Biochemist: What does this site ask of a binder? The target is an EGF-like domain-containing protein from Aspidochirotida, and the binder is a nanobody.

Structural biologist: It asks for two kinds of chemistry at once. Greasy target side chains, Ile69, Ile73, Ile78 and Phe83, lie close to a strongly basic tail with Arg84 and Arg85. A binder has to cover the first without stranding charge there, and offer the second something polar or acidic. Everything here is computed, not measured: a model predicts the structures, and the effect of each swap is inferred from how favourably it judges the interface. Whether any of these designs really binds is unknown.

Biochemist: These are the sequences, with residues counted straight along each chain rather than by an antibody scheme.

Target: MICINTQGSFTCECDSDHSWVENQCVANPYRSDLRCGGGFIAPNGDVAICNKDGVFYCCSNANWCGNTIHHCICSGCINYRGFRR

Starting nanobody: EVQLVESGGGLVQPGGSLRLSCAASGFTFSDAIMAWFRQAPGKEREGVSGIDIGDGTTYYADSVKGRFTISSDNAKNTVYLQMNSLRPEDTAVYYCARFDTEEEGGHIIITKEYWGKGTLVTVSS

The predicted pose of the binder on its target:
């Protein structure tokens, strides 16, 4: 966590491996290099996924996060935004 | 047996329009992603557009955004690709595809894929 003094106050930010959740820096389940799936470990220690709240929410069968049809629609692709109803 | 039959291909001048249809049979038209792929001579097959039949979410390749529109008529088990402002580089065999989906752990996984035989689109003056 990095805090910056702003005119007599503070703003705090998480590093690139963490996200601000409920006033805490929480280790991301996704990687900043956009790799995902088998062989790629996220900062939280689990197999990396893609950020469902970010731009690149699908993991391709080539282990890349993205939002194109090649990332989201293929055998072995995973769409992390895809809750149905 | 699952069958996908494409139609609507043909020869069109640059700037023109075509509408492709994909009639699907042999399964319930739900819980699937339907998509269009294309393959130009000497190139690998690439994704063009897709639609999740369950929630209506649409997908487009960057090269076709704003020009192509995917839609479905679930009562007819048919998916359409409206192609406007066609360019010579859109020349390809266009394939309809179906991807069966499952929800696992709050995300969607594709478990099986089916392909049509394709329809040729030629954009040339």
């Amino acid at each position: 966590m990095i805090c910056i003094n702003t005119q007599g106050s503070f703003t705090c930010e998480c590093d690139s491996d963490h996200s601000w959740v409920e006033n805490q820096c929480v280790a991301n389940p996704y990687r900043s290099d956009l790799r995902c799936g088998g062989g790629f470990i996220a900062p939280n220690g689990d197999v990396a996924i893609c950020n469902k709240d970010g731009v690149f929410y699908c993991c391709s069968n080539a282990n890349w996060c993205g939002n194109t049809i090649h990332h989201c629609i293929c055998s072995g692709c995973i769409n992390y935004r895809g809750f149905r109803r | 047996e699952v069958q996908l039959v494409e139609s609507g291909g043909g020869l069109v001048q640059p700037g023109g329009s075509l509408r492709l249809s994909c009639a699907a049979s042999g399964f319930t038209f739900s819980d699937a992603i339907m998509a269009w792929f294309r393959q130009a001579p000497g190139k690998e097959r690439e994704g063009v557009s897709g639609i999740d039949i369950g929630d209506g979410t649409t997908y487009y390749a960057d090269s076709v955004k704003g020009r192509f529109t995917i839609s479905s008529d679930n009562a007819k088990n048919t998916v359409y690709l409206q192609m406007n402002s066609l360019r010579p580089e859109d020349t390809a065999v266009y394939y309809c595809a179906r991807f069966d989906t499952e929800e696992e752990g709050g995300h969607i996984i594709i478990t099986k894929e089916y392909w049509g035989k394709g329809t040729l689109v030629t954009v040339s003056s």

Biochemist: Take F99A first, in CDR3. It trims a large aromatic ring to a methyl group.

Structural biologist: It ranks about level with the start, which stays the running best. Phe99 packs against the target's Ile73 and Cys74, while Ala99 only grazes Ile73. Elsewhere, the binder's Ile33 and Tyr59 now pack on Phe83, and Tyr60 pairs backbone to backbone with Ile69. Those gains may offset the lost ring.

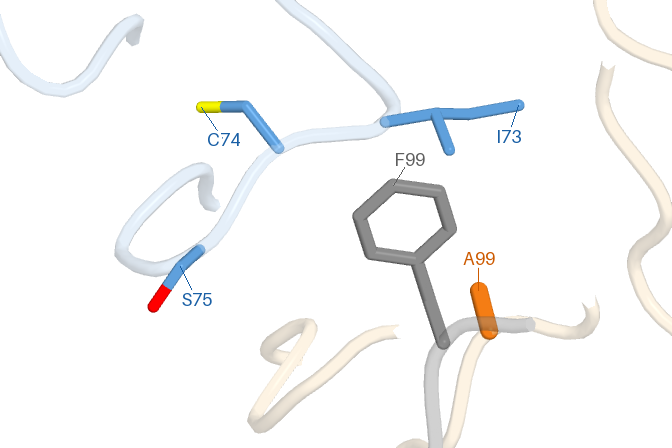
F99A beside the target's Ile73, Cys74 and Ser75, with the old side chain gray, the new one orange and the target blue. Each close-up shows one of several predicted models, with close polar atoms joined by dashes; the description keeps to bonds found in a majority of the models.

Biochemist: Next is G106E, also in CDR3, where glycine gives way to an acid.

Structural biologist: Predicted affinity is essentially unchanged, and the start is kept. Gly106 lightly touches Tyr80, Gly82 and Phe83. Glu106 touches Tyr80 and Gly82 just as lightly, and reaches the target's Lys52 in place of Phe83. An acid near a lysine is reasonable chemistry, but so slight a contact probably adds little.

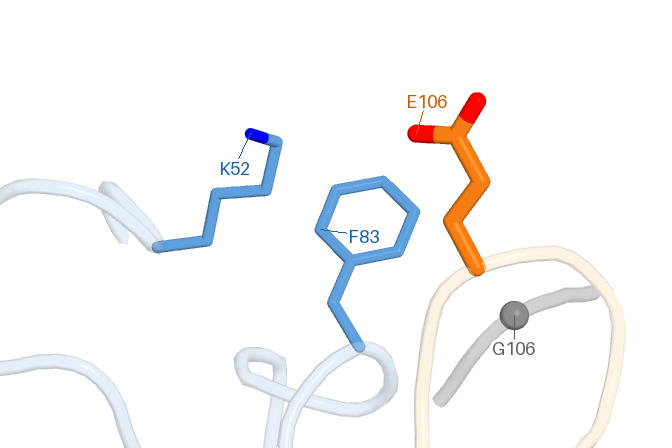
G106E, shown with the target's Lys52 and Phe83.

Biochemist: What about D31E/G106K? One swap lengthens an acid in CDR1, and the other puts a lysine in CDR3.

Structural biologist: The pair comes out level in the prediction, so the start remains the running best. Asp31 has a marginal contact with Arg84, and Glu31 has no steady contact at all. Lys106, by contrast, packs on Phe83, where glycine made only a light touch. The small loss and the small gain may cancel, though the pair can't show that.

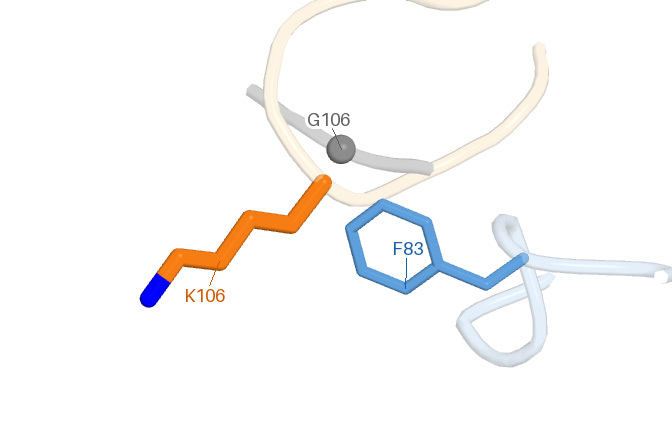
G106K, shown with the target's Phe83.

Biochemist: Then A35N/G106S, which adds a polar side chain in CDR1 and another in CDR3.

Structural biologist: This variant ranks lower, and the start is retained. Ala35 sits lightly against Ile73, and Gly106 against Tyr80, Gly82 and Phe83. The model finds no reliable placement for the variant, so there are no new contacts to read. Polar Asn35 beside an isoleucine is a possible cause, but the two swaps are not separated.

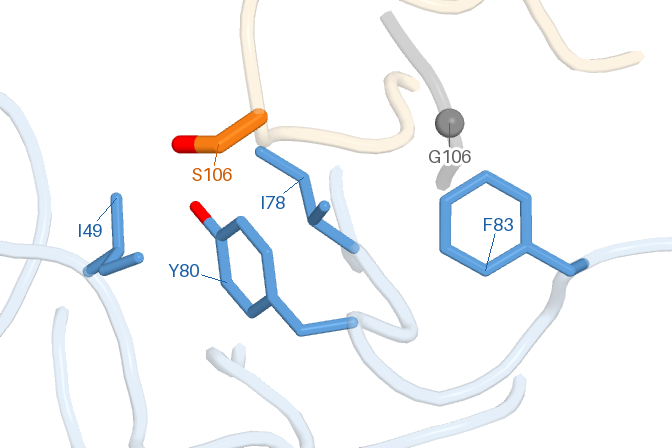
G106S, laid onto the earlier design's pose, near the target's Ile49, Ile78, Tyr80 and Phe83.

Biochemist: E103R reverses a charge in CDR3.

Structural biologist: It is predicted to bind about as well as the start, which carries on. Glu103 brushes Phe83 and Arg84; Arg103 keeps only the touch on Phe83. Like charges repel, which fits the lost contact with Arg84. Two new contacts may compensate: the binder's Phe37 packs on Ile69, and the Glu113 side chain hydrogen-bonds to the backbone of Ser75.

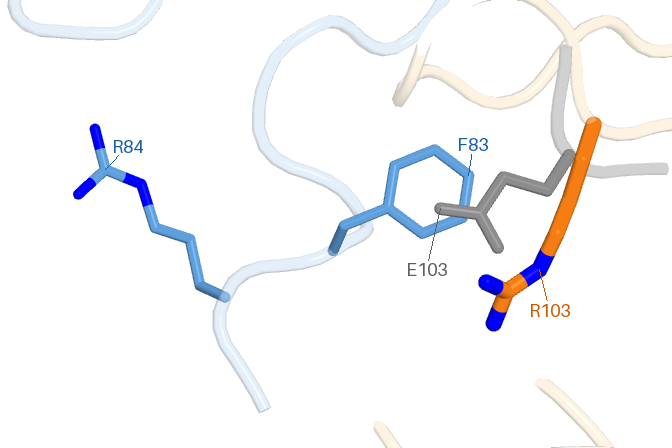
E103R, shown with the target's Phe83 and Arg84.

Biochemist: G50E/G106I replaces two glycines, one in CDR2 with an acid and one in CDR3 with a greasy side chain.

Structural biologist: The prediction puts it behind the start, which is kept. Gly50 lies lightly against Ile69 and Ile73, and no trustworthy pose emerges for the variant. Glu50 would bring bulk and charge towards two isoleucines, a plausible problem, but Ile106 changes at the same time and could share the blame.

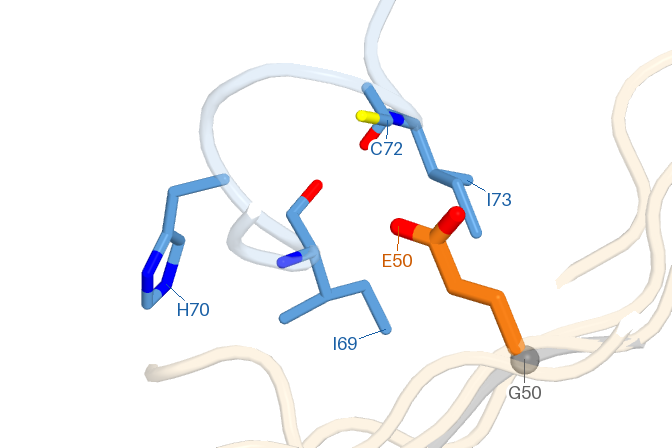
G50E, laid onto the earlier design's pose, near the target's Ile69, His70, Cys72 and Ile73.

Biochemist: I33V/I109T shortens a greasy side chain in CDR1 and swaps another in CDR3 for a small polar one.

Structural biologist: This one ranks higher and becomes the running best, so both swaps are carried forward. Val33 still packs on Ile73, as Ile33 did. Ile109 only skims Cys77, whereas Thr109 packs on Ile78. That new contact may help, but the pair doesn't show which swap matters.

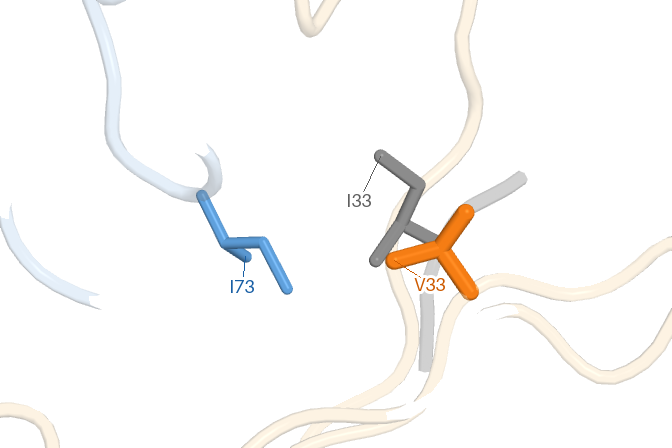
I33V, shown with the target's Ile73.

Biochemist: Onto that design goes G50S/G106K, with a small hydroxyl in CDR2 and a lysine in CDR3.

Structural biologist: It is predicted to weaken binding by a wide margin, so the Val33/Thr109 design stays. Gly50 touches Ile69 and Ile73, and Gly106 touches Tyr80 and Gly82, all lightly. The variant has no dependable pose. Lys106 was tolerated alongside D31E in the starting design, so Ser50 may be the larger problem, perhaps because even a small side chain is too much there. That remains a guess.

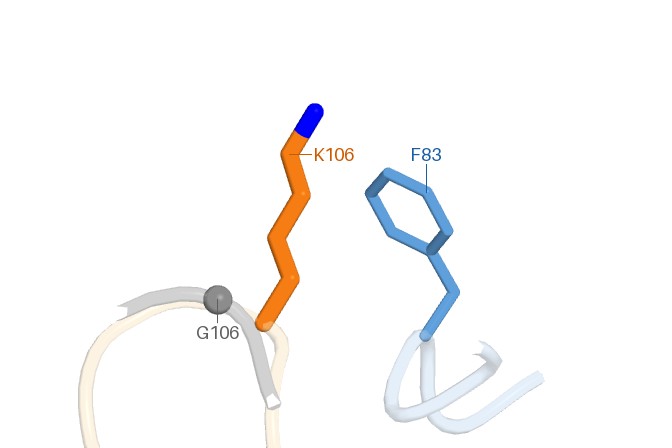
G106K, shown with the target's Phe83.

Biochemist: G106N/I108P changes two CDR3 positions, adding an amide and a proline.

Structural biologist: Predicted affinity is lower, and the running best is unchanged. Ile108 pairs backbone to backbone with Asn79 and packs on Gly82. The model can't place the variant with confidence. Proline's rigid ring restricts the backbone and may upset that pairing, although Asn106 could also contribute.

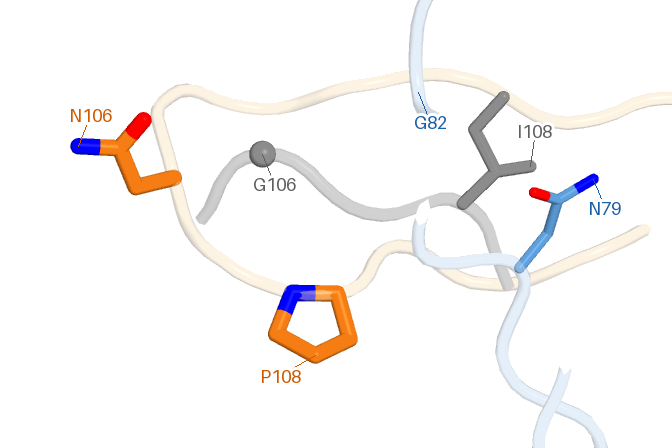
I108P and G106N, laid onto the earlier design's pose, near the target's Asn79 and Gly82.

Biochemist: I108S puts a small hydroxyl at that same CDR3 position, on its own.

Structural biologist: It comes out far ahead and is the new running best. Ser108 keeps the backbone pairing with Asn79 and the packing on Gly82. It also packs on Phe83, and its side chain hydrogen-bonds to the backbone of Phe83. A small polar group that can satisfy exposed backbone likely suits this spot better than a greasy one.

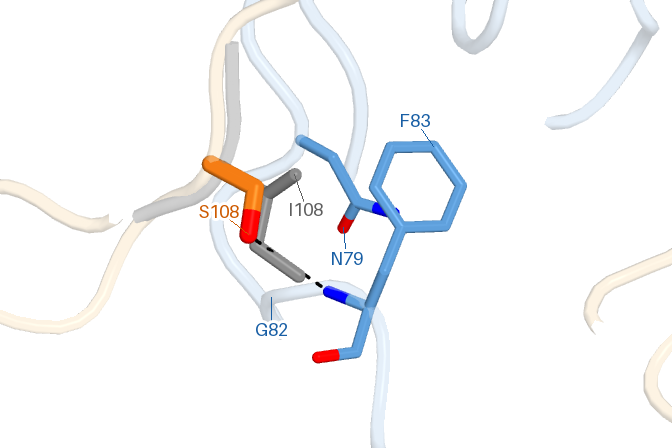
I108S, shown with the target's Asn79, Gly82 and Phe83.

Biochemist: A35D places an acid in CDR1.

Structural biologist: It ranks far lower, and the Ser108 design is kept. Ala35 rests lightly against Ile69, and the variant gives no pose worth reading. A negative charge beside greasy isoleucine is the likely difficulty, and here no second swap clouds the result.

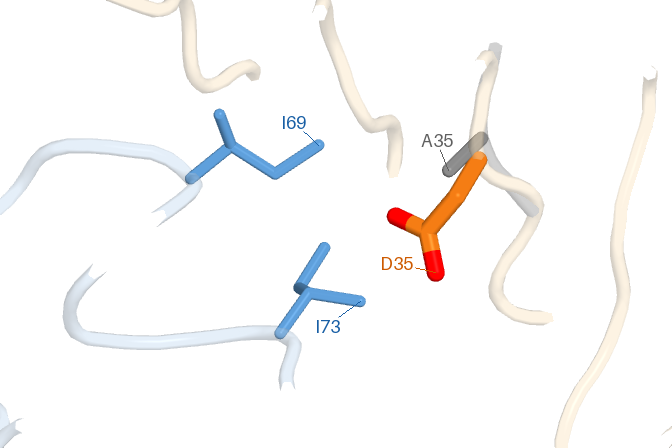
A35D, laid onto the earlier design's pose, near the target's Ile69 and Ile73.

Biochemist: I51F/Y59V works within CDR2, enlarging one greasy side chain and replacing a tyrosine with a much smaller one.

Structural biologist: The model expects much weaker binding, so the running best stands. Ile51 merely touches Ile73, but Tyr59 packs on Tyr57, Thr68, Ile69, Cys72, Ile73 and Phe83. The variant's own placement is unreliable. Valine is too small to cover so much surface, which may explain the drop, though Phe51 can't be cleared.

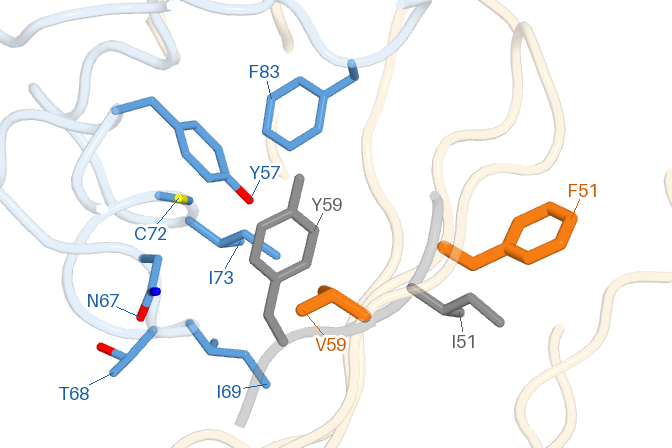
Y59V and I51F, shown with the target's Tyr57, Asn67, Thr68, Ile69, Cys72, Ile73 and Phe83.

Biochemist: S108K returns to CDR3 and trades the hydroxyl for a long, charged side chain.

Structural biologist: It falls far behind in the prediction, and Ser108 stays. Ser108 has its backbone pairing with Asn79, its packing on Gly82 and Phe83, and its side-chain hydrogen bond to the backbone of Phe83. None of these can be confirmed for Lys108, which lacks a confident placement. A bulky positive charge near Arg84 and Arg85 is probably unwelcome.

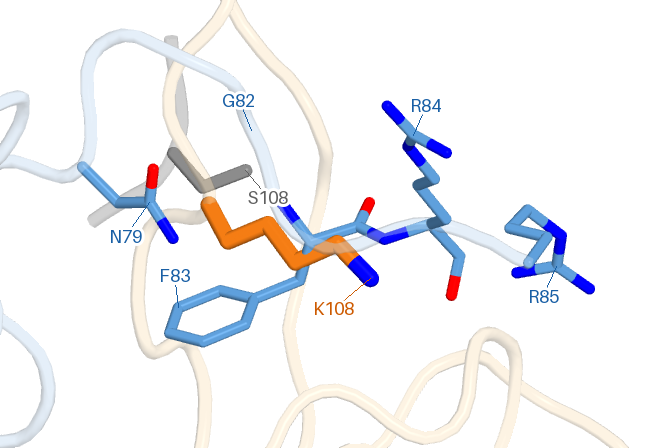
S108K, laid onto the earlier design's pose, near the target's Asn79, Gly82, Phe83, Arg84 and Arg85.

Biochemist: V33T/F99W makes CDR1 more polar and gives CDR3 a larger aromatic.

Structural biologist: This variant ranks far lower, leaving the running best in place. Val33 packs on Ile73 and Phe83, and Phe99 packs on Ile73. The model offers no firm pose for the replacements. Thr33 gives up greasy character where it faces greasy side chains, and Trp99 may be too large; the pair can't say which counts more.

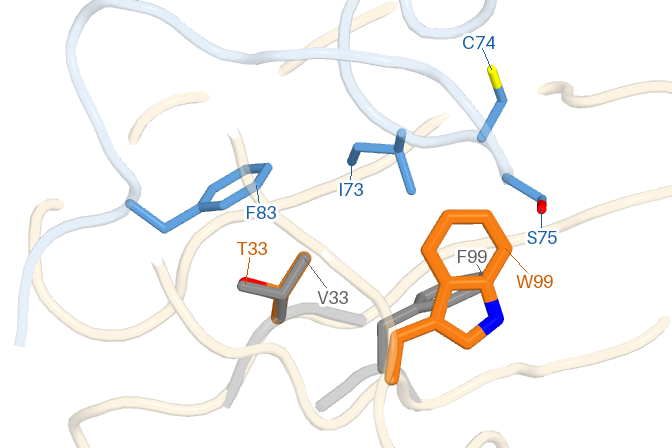
F99W and V33T, laid onto the earlier design's pose, near the target's Ile73, Cys74, Ser75 and Phe83.

Biochemist: H107M swaps a polar ring in CDR3 for a flexible, greasy side chain.

Structural biologist: It is predicted to strengthen binding, and it becomes the running best. His107 and Met107 both pack on Ile78 and Tyr80, so the contacts themselves don't explain the gain. Methionine's greasier character may simply suit those neighbours better.

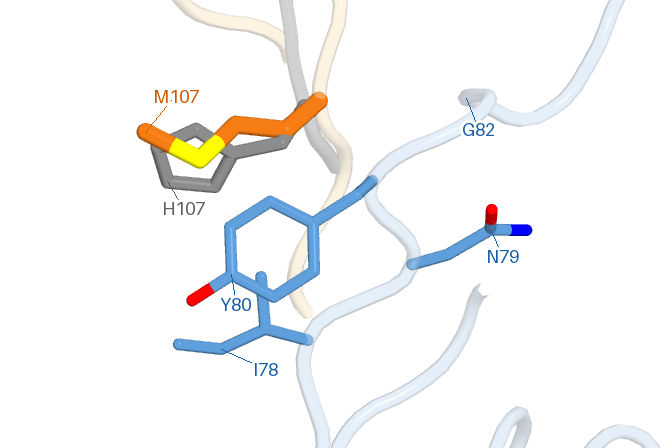
H107M, shown with the target's Ile78, Asn79, Tyr80 and Gly82.

Biochemist: F99R puts a positive charge where the CDR3 phenylalanine sits.

Structural biologist: It ranks lower, so Phe99 is kept. Arg99 still packs on Ile73, as Phe99 did. The binder's Tyr59 also gains a hydrogen bond to Tyr57, and Ile110 packs on Ile73. The contacts alone would not foretell a loss; placing charge against a greasy surface may be the cost.

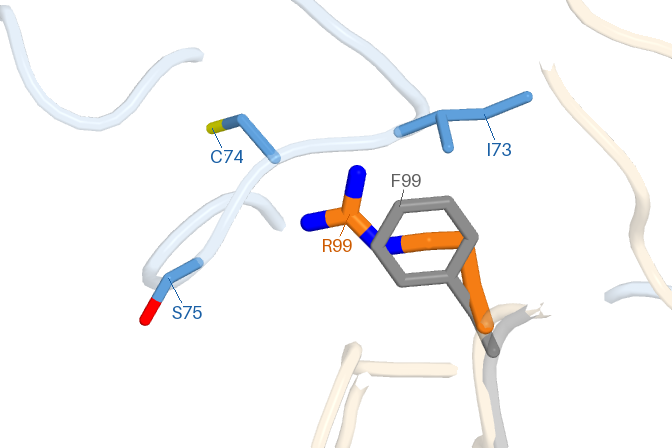
F99R, shown with the target's Ile73, Cys74 and Ser75.

Biochemist: Which design stands as the overall best?

Structural biologist: The one carrying I33V, H107M, I108S and I109T. It ranks far above the start, and its predicted interface is confident.

Best design: EVQLVESGGGLVQPGGSLRLSCAASGFTFSDAVMAWFRQAPGKEREGVSGIDIGDGTTYYADSVKGRFTISSDNAKNTVYLQMNSLRPEDTAVYYCARFDTEEEGGMSTITKEYWGKGTLVTVSS

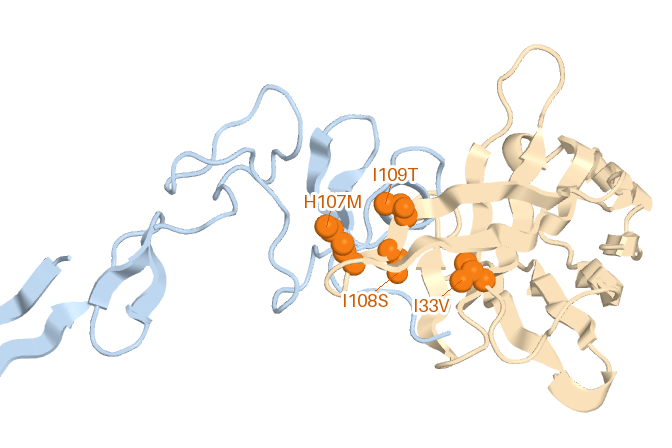
The whole complex of the best design, target pale blue and binder pale orange, with the side chains that differ from the start as orange spheres.

Biochemist: So what does this target want from a binder?

Structural biologist: The predictions favor a snug, greasy centre. Val33 packs on Ile73 and Phe83, and Tyr59 covers both along with Thr68, Ile69 and Cys72. Keep a compact greasy side chain at 33 and the broad tyrosine at 59, though the evidence against Thr33 and Val59 comes from paired swaps. Phe99 is the safer choice at its position: Arg99 ranks lower alone and Trp99 fails in a pair, yet Ala99 was level in the starting design.

Biochemist: And the rest of CDR3?

Structural biologist: Position 108 gives the clearest lesson. It wants a small side chain that can hydrogen-bond, as serine does with the backbone of Phe83; isoleucine and lysine both rank far behind it. Met107 suits Ile78 and Tyr80, and Thr109 packs on Ile78, though its benefit was never separated from Val33's.

Biochemist: What about the basic tail?

Structural biologist: Acids suit it. In the best design, Asp55 forms a salt bridge with Arg84 and Glu103 with Arg85, while the Asp52 side chain hydrogen-bonds to the backbone of Arg84. Still, E103R cost nothing in the starting design, so that acid's importance is unsettled.

Biochemist: And what should a designer avoid?

Structural biologist: Avoid an acid at position 35, where alanine sits by isoleucine; Asn35 also appeared in a lower-ranked pair. Leave Gly50 alone, since both swaps there came in losing pairs, though neither was tested singly. Position 106 is more forgiving: Glu106 alone was neutral, and Lys106 was neutral in one pair but not in another. In short, the predictions favor greasy contacts at the centre, a small hydroxyl at 108 and acids towards the arginines.